User: The target is an acetyltransferase from Capsulimonas, possibly a single domain of it. Where does this 75-residue minibinder sit on it?

Target: MTDLFIALAETEEDRVACFAIRREVFVVEQNVPAELEWDEHDAEALHILARDAHSHAPLGTARLVHYKPGIVKIGRVCVLAAARGRGVGASIMEFAWGESLRRGYTEAQLSAQVAVLDFYERLGYESFGEEFMDAGILHRMMRKSPIPPPR

Starting binder: QKRSSSSSSKLREEIRIAIDILEDLVAEKRKSPPIEFFRDRLKKLLEKYKEEGDYDEELVKRAEKVLKEADEILQ

The two are predicted to dock like this:
């Protein structure tokens, strides 16, 4: 496992790093139109940044967006190409889950590309609903529920 | 005064990224919720960058141009 430092992006420098990673992965690499990548939730979201613990290089990001009482959406999960295959994505998702619990959420939802459902399943997410297309790629909604069951 | 290095390079890169994002957004020539957010962030970064005294003037011109375009859309 790569030595990582993962935290909420609370400084301007860290927020810029989050947005830079998203631009590189989604806009440049995946050709997502900018008006679909950036949205009104970015101002209110909690942004997560993973850095290499030794070099401090930004490696990956995700965001947490309040959805409904008790439910958070995890989105914009991405890792720079040079940092893939090192467990960065899983570590970001585990941080996101822990942060969601600390903030009182009992369920997390996300939209996953069908090709990588197994990744999220190993982290405790289960798919629900039908497959759908998003930006030309087949997806399913996933959720981690129940989050420590109240019963 | 000349400085070369780490903080100036980071801030220059941060401004370039912020410019790129805002330019992509204003290219639609219509108001959208993220424009105000990214406009405000670029303003803060640019203010900080200009305080350094040895900044990339072409980058500053790009920033000022896209800020003007964003302000016009937001009116």
């Amino acid at each position: 496992m790569t030595d990582l430092f993962i935290a909420l992006a609370e400084t301007e420098e860290d927020r810029v790093a989050c947005f830079a990673i998203r631009r590189e992965v989604f806009v440049v690499e995946q050709n997502v139109p900018a008006e679909l990548e950036w949205d009104e939730h970015d101002a209110e979201a909690l942004h997560i940044l993973a850095r290499d613990a030794h070099s401090h290089a930004p490696l990956g990001t995700a965001r947490l967006v309040h959805y409904k009482p008790g439910i958070v959406k995890i989105g914009r999960v991405c890792v720079l190409a040079a940092a893939r295959g090192r467990g960065v994505g899983a570590s970001i998702m585990e941080f996101a889950w822990g942060e969601s619990l600390r903030r009182g959420y009992t369920e997390a939802q996300l939209s996953a590309q069908v090709a990588v459902l197994d990744f999220y399943e190993r982290l405790g997410y289960e798919s629900f609903g039908e497959e759908f297309m998003d930006a030309g790629i087949l997806h399913r909604m996933m959720r981690k529920s129940p989050i420590p069951p109240p019963r | 005064q000349k400085r070369s290095s780490s903080s100036s390079s980071k801030l220059r890169e941060e401004i370039r990224i912020a410019i790129d994002i805002l330019e992509d957004l204003v290219a639609e020539k219509r108001k959208s919720p993220p424009i105000e957010f990214f406009r405000d962030r670029l303003k803060k970064l640019l203010e900080k960058y200009k305080e350094e005294g040895d900044y990339d003037e072409e980058l500053v011109k790009r920033a000022e141009k896209v800020l003007k375009e964003a302000d016009e859309i937001l009116q």

Expert: Binder helices 1 and 2 cover a hydrophobic patch formed by target V16, F19, A20 and W38, bordered by R23 and acidic residues including E12, E13, E35 and E40. All structures and binding changes here are predictions, not measurements.

User: Call the best design so far the parent. Binder F38 rests against target F19 and W38, while binder L45 grazes target E12 and V16. Is F38→L + L45→N a predicted gain, loss or neutral change?

Expert: A predicted loss, so the parent stays. The mutant has no reliable pose. Losing aromatic packing may matter, but the two mutations cannot be judged separately.

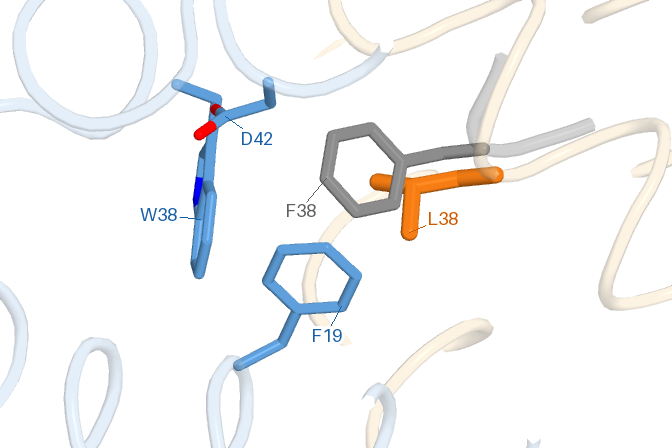
F38→L overlaid on the parent's pose, with the old side chain gray, the new one orange, and target F19, W38 and D42 blue. Here and below, any dashes link polar atoms that lie close in one sampled model; some don't hold up in repeat predictions, and the text doesn't count them.

User: On helix 1, E14 touches target V16 and the similarly charged E13, while D24 forms a salt bridge with target R23. Is E14→P + D24→E expected to bind worse?

Expert: No, it is predicted to bind better and becomes the parent. P14 touches target V16, E24 keeps the bridge, and binder L11 replaces K10 against target E13. Relieving repulsion between acids may help, though either mutation could be responsible.

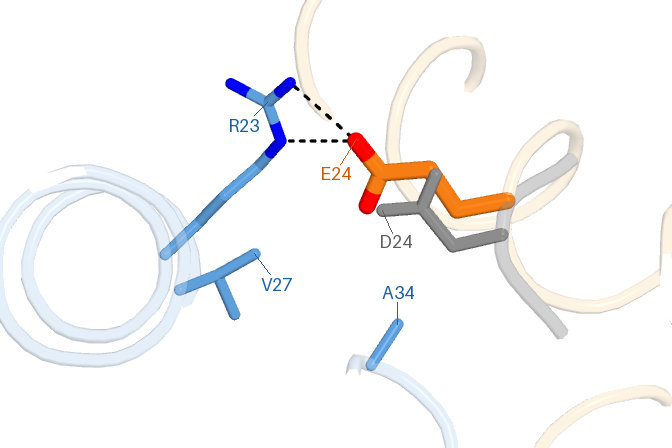
D24→E beside target R23, V27 and A34.

User: Binder D20 lies against target R23. Does D20→P hurt or help predicted binding?

Expert: It hurts, and is dropped. P20 still touches R23, and binder I21 gains target F19, but binder L11 and K48 lose target E13. Proline may shift the helix unfavorably in this particular parent.

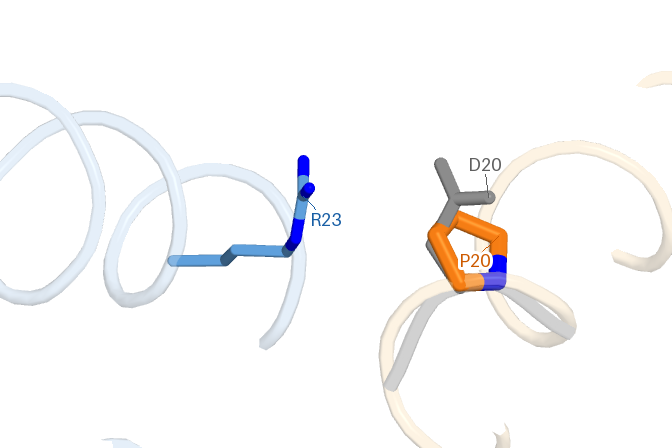
D20→P beside target R23.

User: Besides D20's contact, binder K44 pairs with target E12. With D20→N + K44→Q, would the modelled binder hold on more firmly?

Expert: No, less firmly in the prediction, so the parent stands. Both new side chains only brush their partners. Removing charges that complement the target is a plausible cause.

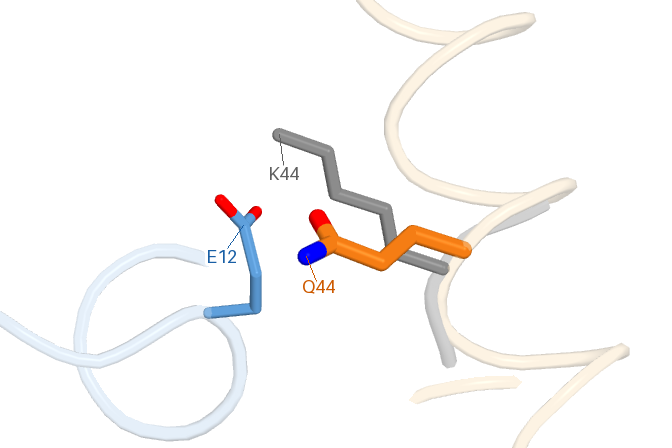
K44→Q beside target E12.

User: Back to binder F38, against target F19 and W38. Up, down or flat: where does F38→Y send predicted binding?

Expert: Sharply down, so F38 stays. No dependable pose emerges. Tyrosine adds only a hydroxyl, which suggests this aromatic cluster has little tolerance for extra bulk or polarity.

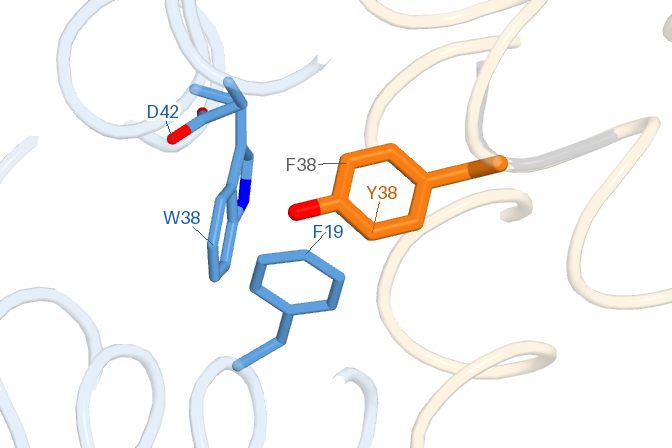
F38→Y overlaid on the parent's pose, near target F19, W38 and D42.

User: On helix 2, R41 contacts target E12 through packing and a salt bridge. Label R41→M a gain, loss or neutral.

Expert: A large predicted gain, making it the new parent. M41 settles against target V16 and F19. Covering these hydrophobic residues with a flexible, nonpolar chain is probably worth more than a salt bridge that competes with water.

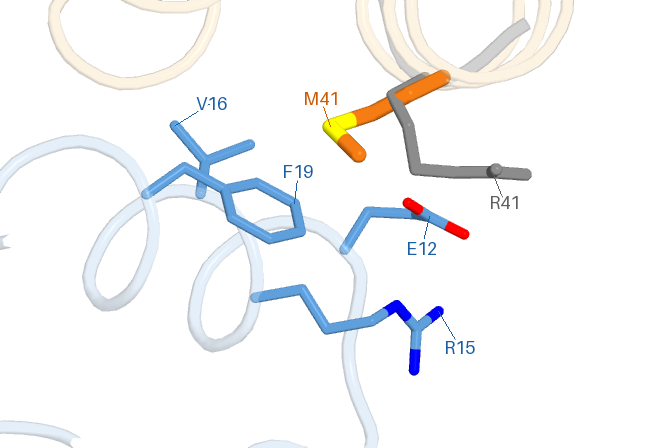
R41→M among target E12, R15, V16 and F19.

User: Binder I17 touches target V16 and A20, and binder P33 touches target E40. Is I17→M + P33→H expected to bind worse?

Expert: Yes, it is predicted to be worse, and neither is kept. Both positions retain their partners, while binder I21 and L45 gain target F19 and E13, respectively. These contacts do not explain the decline.

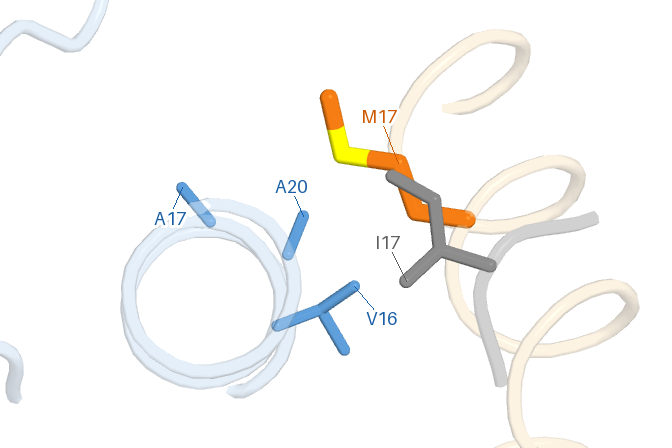
I17→M near target V16, A17 and A20.

User: On helix 1, L25 leans on target W38. Does L25→Y hurt or help?

Expert: It hurts predicted binding badly, so leucine stays. Y25 still meets W38, and binder L45 gains target E13. The contacts show no clear cause, though a bulkier, more polar ring may fit poorly here.

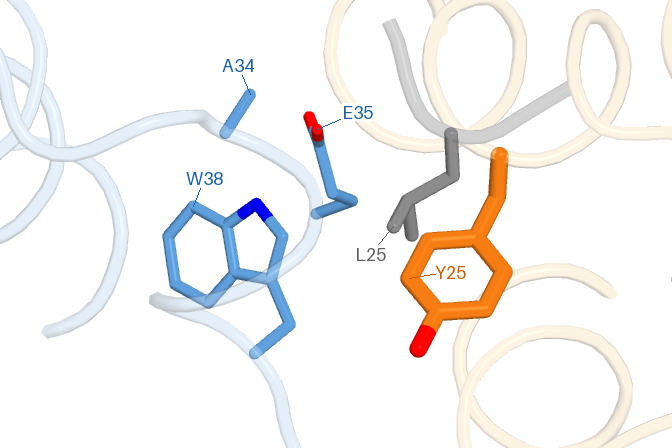
L25→Y beside target A34, E35 and W38.

User: On helix 2, P33 sits against target E40. Would P33→K give a firmer hold?

Expert: No, the predicted hold is about as firm as before, and the parent is unchanged. K33 touches E40 without forming a salt bridge, so a nearby opposite charge is apparently not enough.

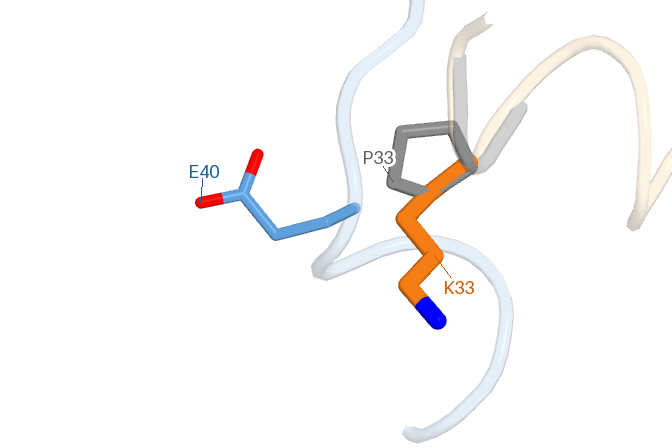
P33→K beside target E40.

User: Binder P14 now touches target E13 and V16. Does P14→K move binding up, down or flat?

Expert: Down in the prediction, so it is discarded. K14 keeps both partners but makes no salt bridge, while binder L11 loses target E13 and binder L45 loses target E12. A charged group may be a poor neighbor for the hydrophobic V16.

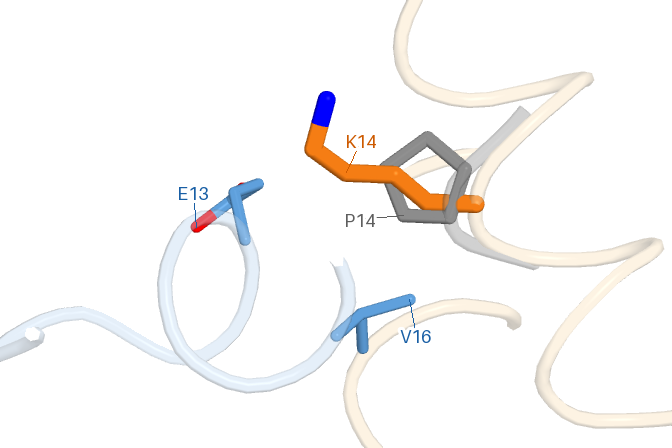
P14→K beside target E13 and V16.

User: From that same proline, against target E13 and V16, is P14→M a gain, loss or neutral?

Expert: A predicted gain, and this mutant becomes the parent. M14 spans target E12, E13 and V16. Binder K10 regains its bridge to E13 as binder K48 loses its own, and binder E24 adds packing against target R23. A long, uncharged side chain probably covers this surface more fully.

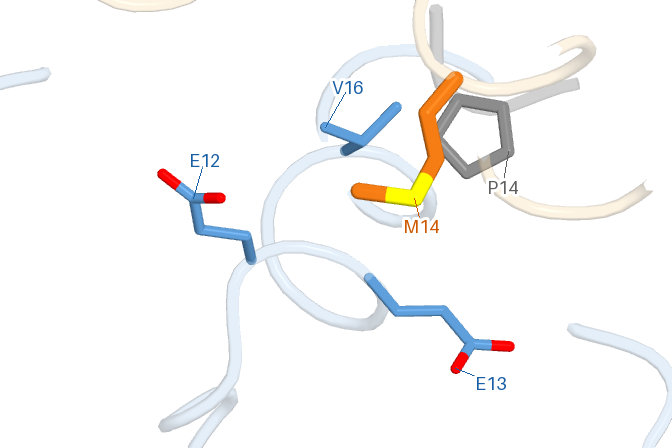
P14→M beside target E12, E13 and V16.

User: Binder I17 contacts target V16 and A20, and binder D20 contacts target R23. Is I17→V + D20→P going to bind worse?

Expert: No, about equally by prediction, so the parent remains. Those contacts persist, and binder I21 gains target F19. Proline's earlier cost does not appear, perhaps because the surrounding sequence differs.

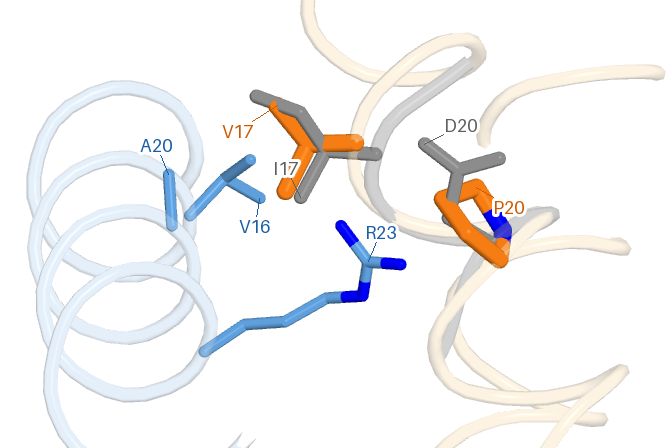
I17→V + D20→P near target V16, A20 and R23.

User: Binder D20 touches target R23, while binder M41 covers target V16 and F19. Does D20→E + M41→I hurt or help?

Expert: It hurts computed binding and is set aside. E20 bridges to R23, but I41 only skims target E12, V16 and F19. Binder K44 gains a salt bridge and K10 loses one. The shorter, branched isoleucine may lack methionine's reach, though its effect is not isolated.

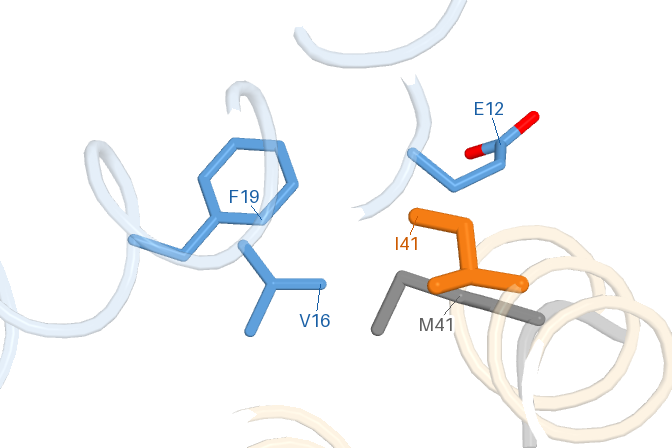
M41→I near target E12, V16 and F19.

User: With I17→V alone, where isoleucine meets target V16 and A20, would the binder hold more firmly?

Expert: No, it is expected to hold about as firmly, and I17 stays. Valine reaches both partners, so isoleucine's extra carbon seems dispensable.

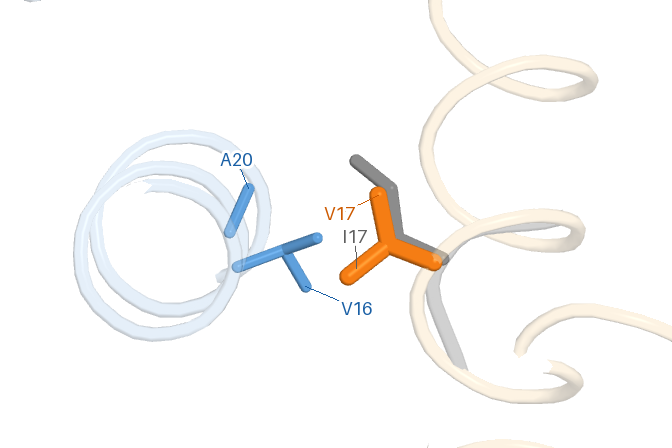
I17→V beside target V16 and A20.

User: On helix 2, F37 lies against target F19, D42 and A43. Up, down or flat for F37→Y?

Expert: Predicted binding is flat, leaving the parent in place. Y37 keeps F19 and A43 but loses D42. This position seems to accommodate a hydroxyl, unlike binder position 38.

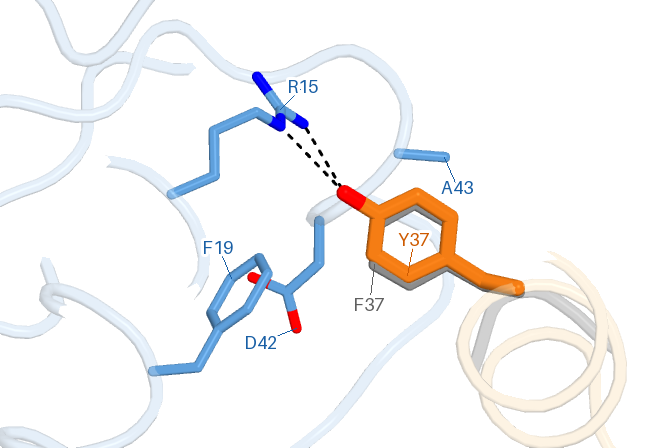
F37→Y among target R15, F19, D42 and A43.

User: Binder E24 packs against and bridges to target R23, and binder M41 meets target V16 and F19. Is E24→D + M41→I a gain, loss or neutral?

Expert: A predicted loss, so neither carries forward. D24 keeps the bridge and touches target A34, but I41 loses V16. Binder K10, M14 and L25 each shed packing too. Both mutants containing I41 decline, which casts suspicion on it without proving the cause.

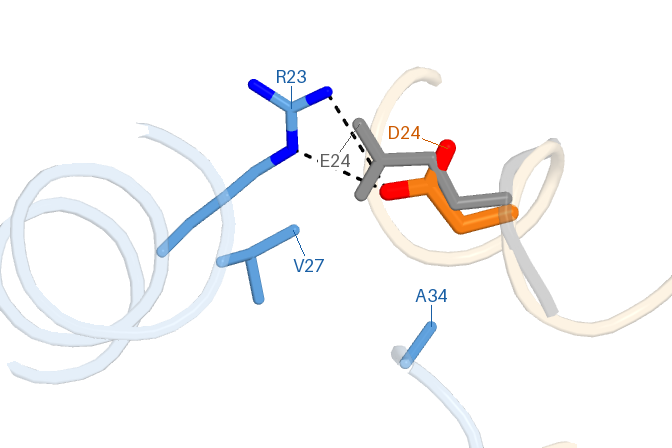
E24→D beside target R23, V27 and A34.

User: Binder E24 pairs with target R23, whereas binder E28 sits against another acid, target E35. Is E24→K + E28→F expected to bind worse?

Expert: Yes, the prediction is worse, and the parent stays. K24 touches target A34 but puts positive charge near R23, while F28 rests on E35. Turning attraction into repulsion is a likely cause, although F28 may contribute.

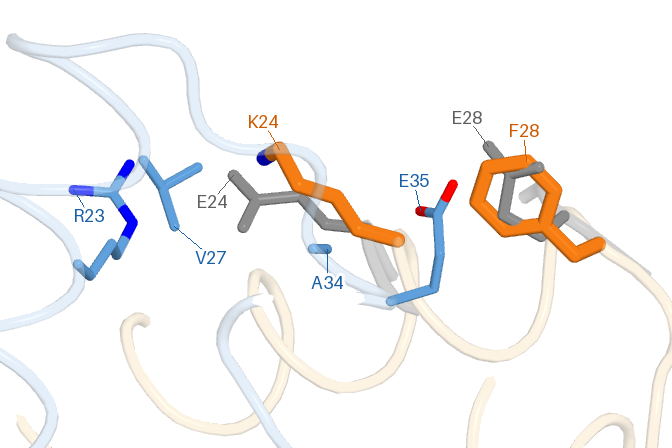
E24→K + E28→F near target R23, V27, A34 and E35.

User: Given binder E28's closeness to target E35, does E28→R hurt or help?

Expert: Neither, as predicted binding hardly moves, so E28 remains. R28 does form a salt bridge with E35. Water may screen this pair enough that it adds little.

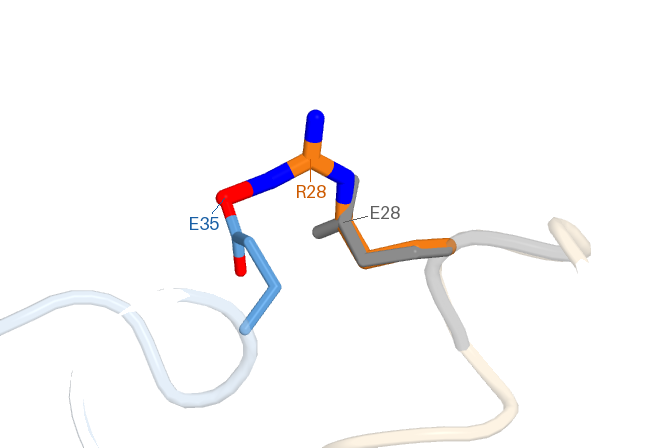
E28→R beside target E35.

User: Binder D20 and E28 touch target R23 and E35, respectively. Would D20→N + E28→I hold more firmly?

Expert: No, the modelled hold is about the same, and the parent is kept. Both contacts survive, though binder M41 loses target V16. Neither negative charge appears essential in this parent.

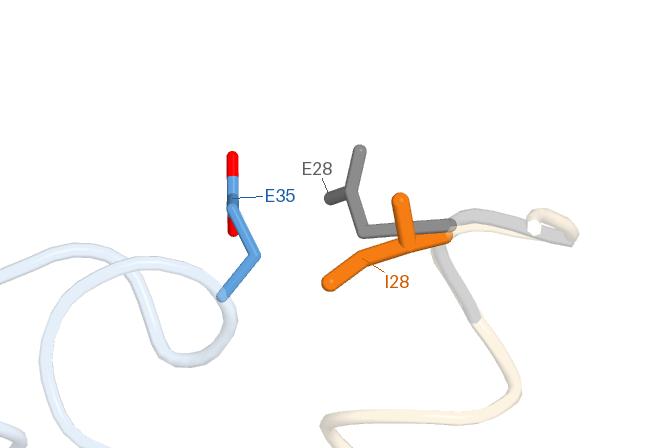
E28→I beside target E35.

User: Which design is best overall?

Expert: The one carrying E14→M + D24→E + R41→M, which is predicted to bind far better than the start and has a confidently modelled interface.

Its sequence: QKRSSSSSSKLREMIRIAIDILEELVAEKRKSPPIEFFRDMLKKLLEKYKEEGDYDEELVKRAEKVLKEADEILQ

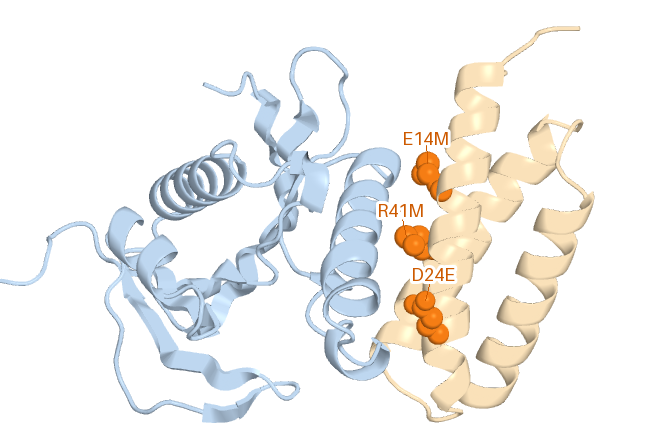
The final complex, with the target pale blue, the binder pale orange and the side chains changed from the start as orange spheres.

User: What does this target want from a binder?

Expert: The predictions favor nonpolar coverage of target V16, F19, A20 and W38. Methionine suits binder position 14 and especially 41, alongside the existing packing from I17, I21, L25, P34, F37 and F38. Valine is tolerated at 17 and tyrosine at 37. Around that core, they favor an acid at binder position 24 facing target R23, although that evidence comes only from paired mutations. Complementary charges at binder positions 28 and 33 bring no clear benefit.

On the binder, the predictions argue against tyrosine at 25 or 38 and lysine at 14, and less certainly against isoleucine at 41 or lysine at 24. Proline at 20 is a risk that depends on the surrounding sequence.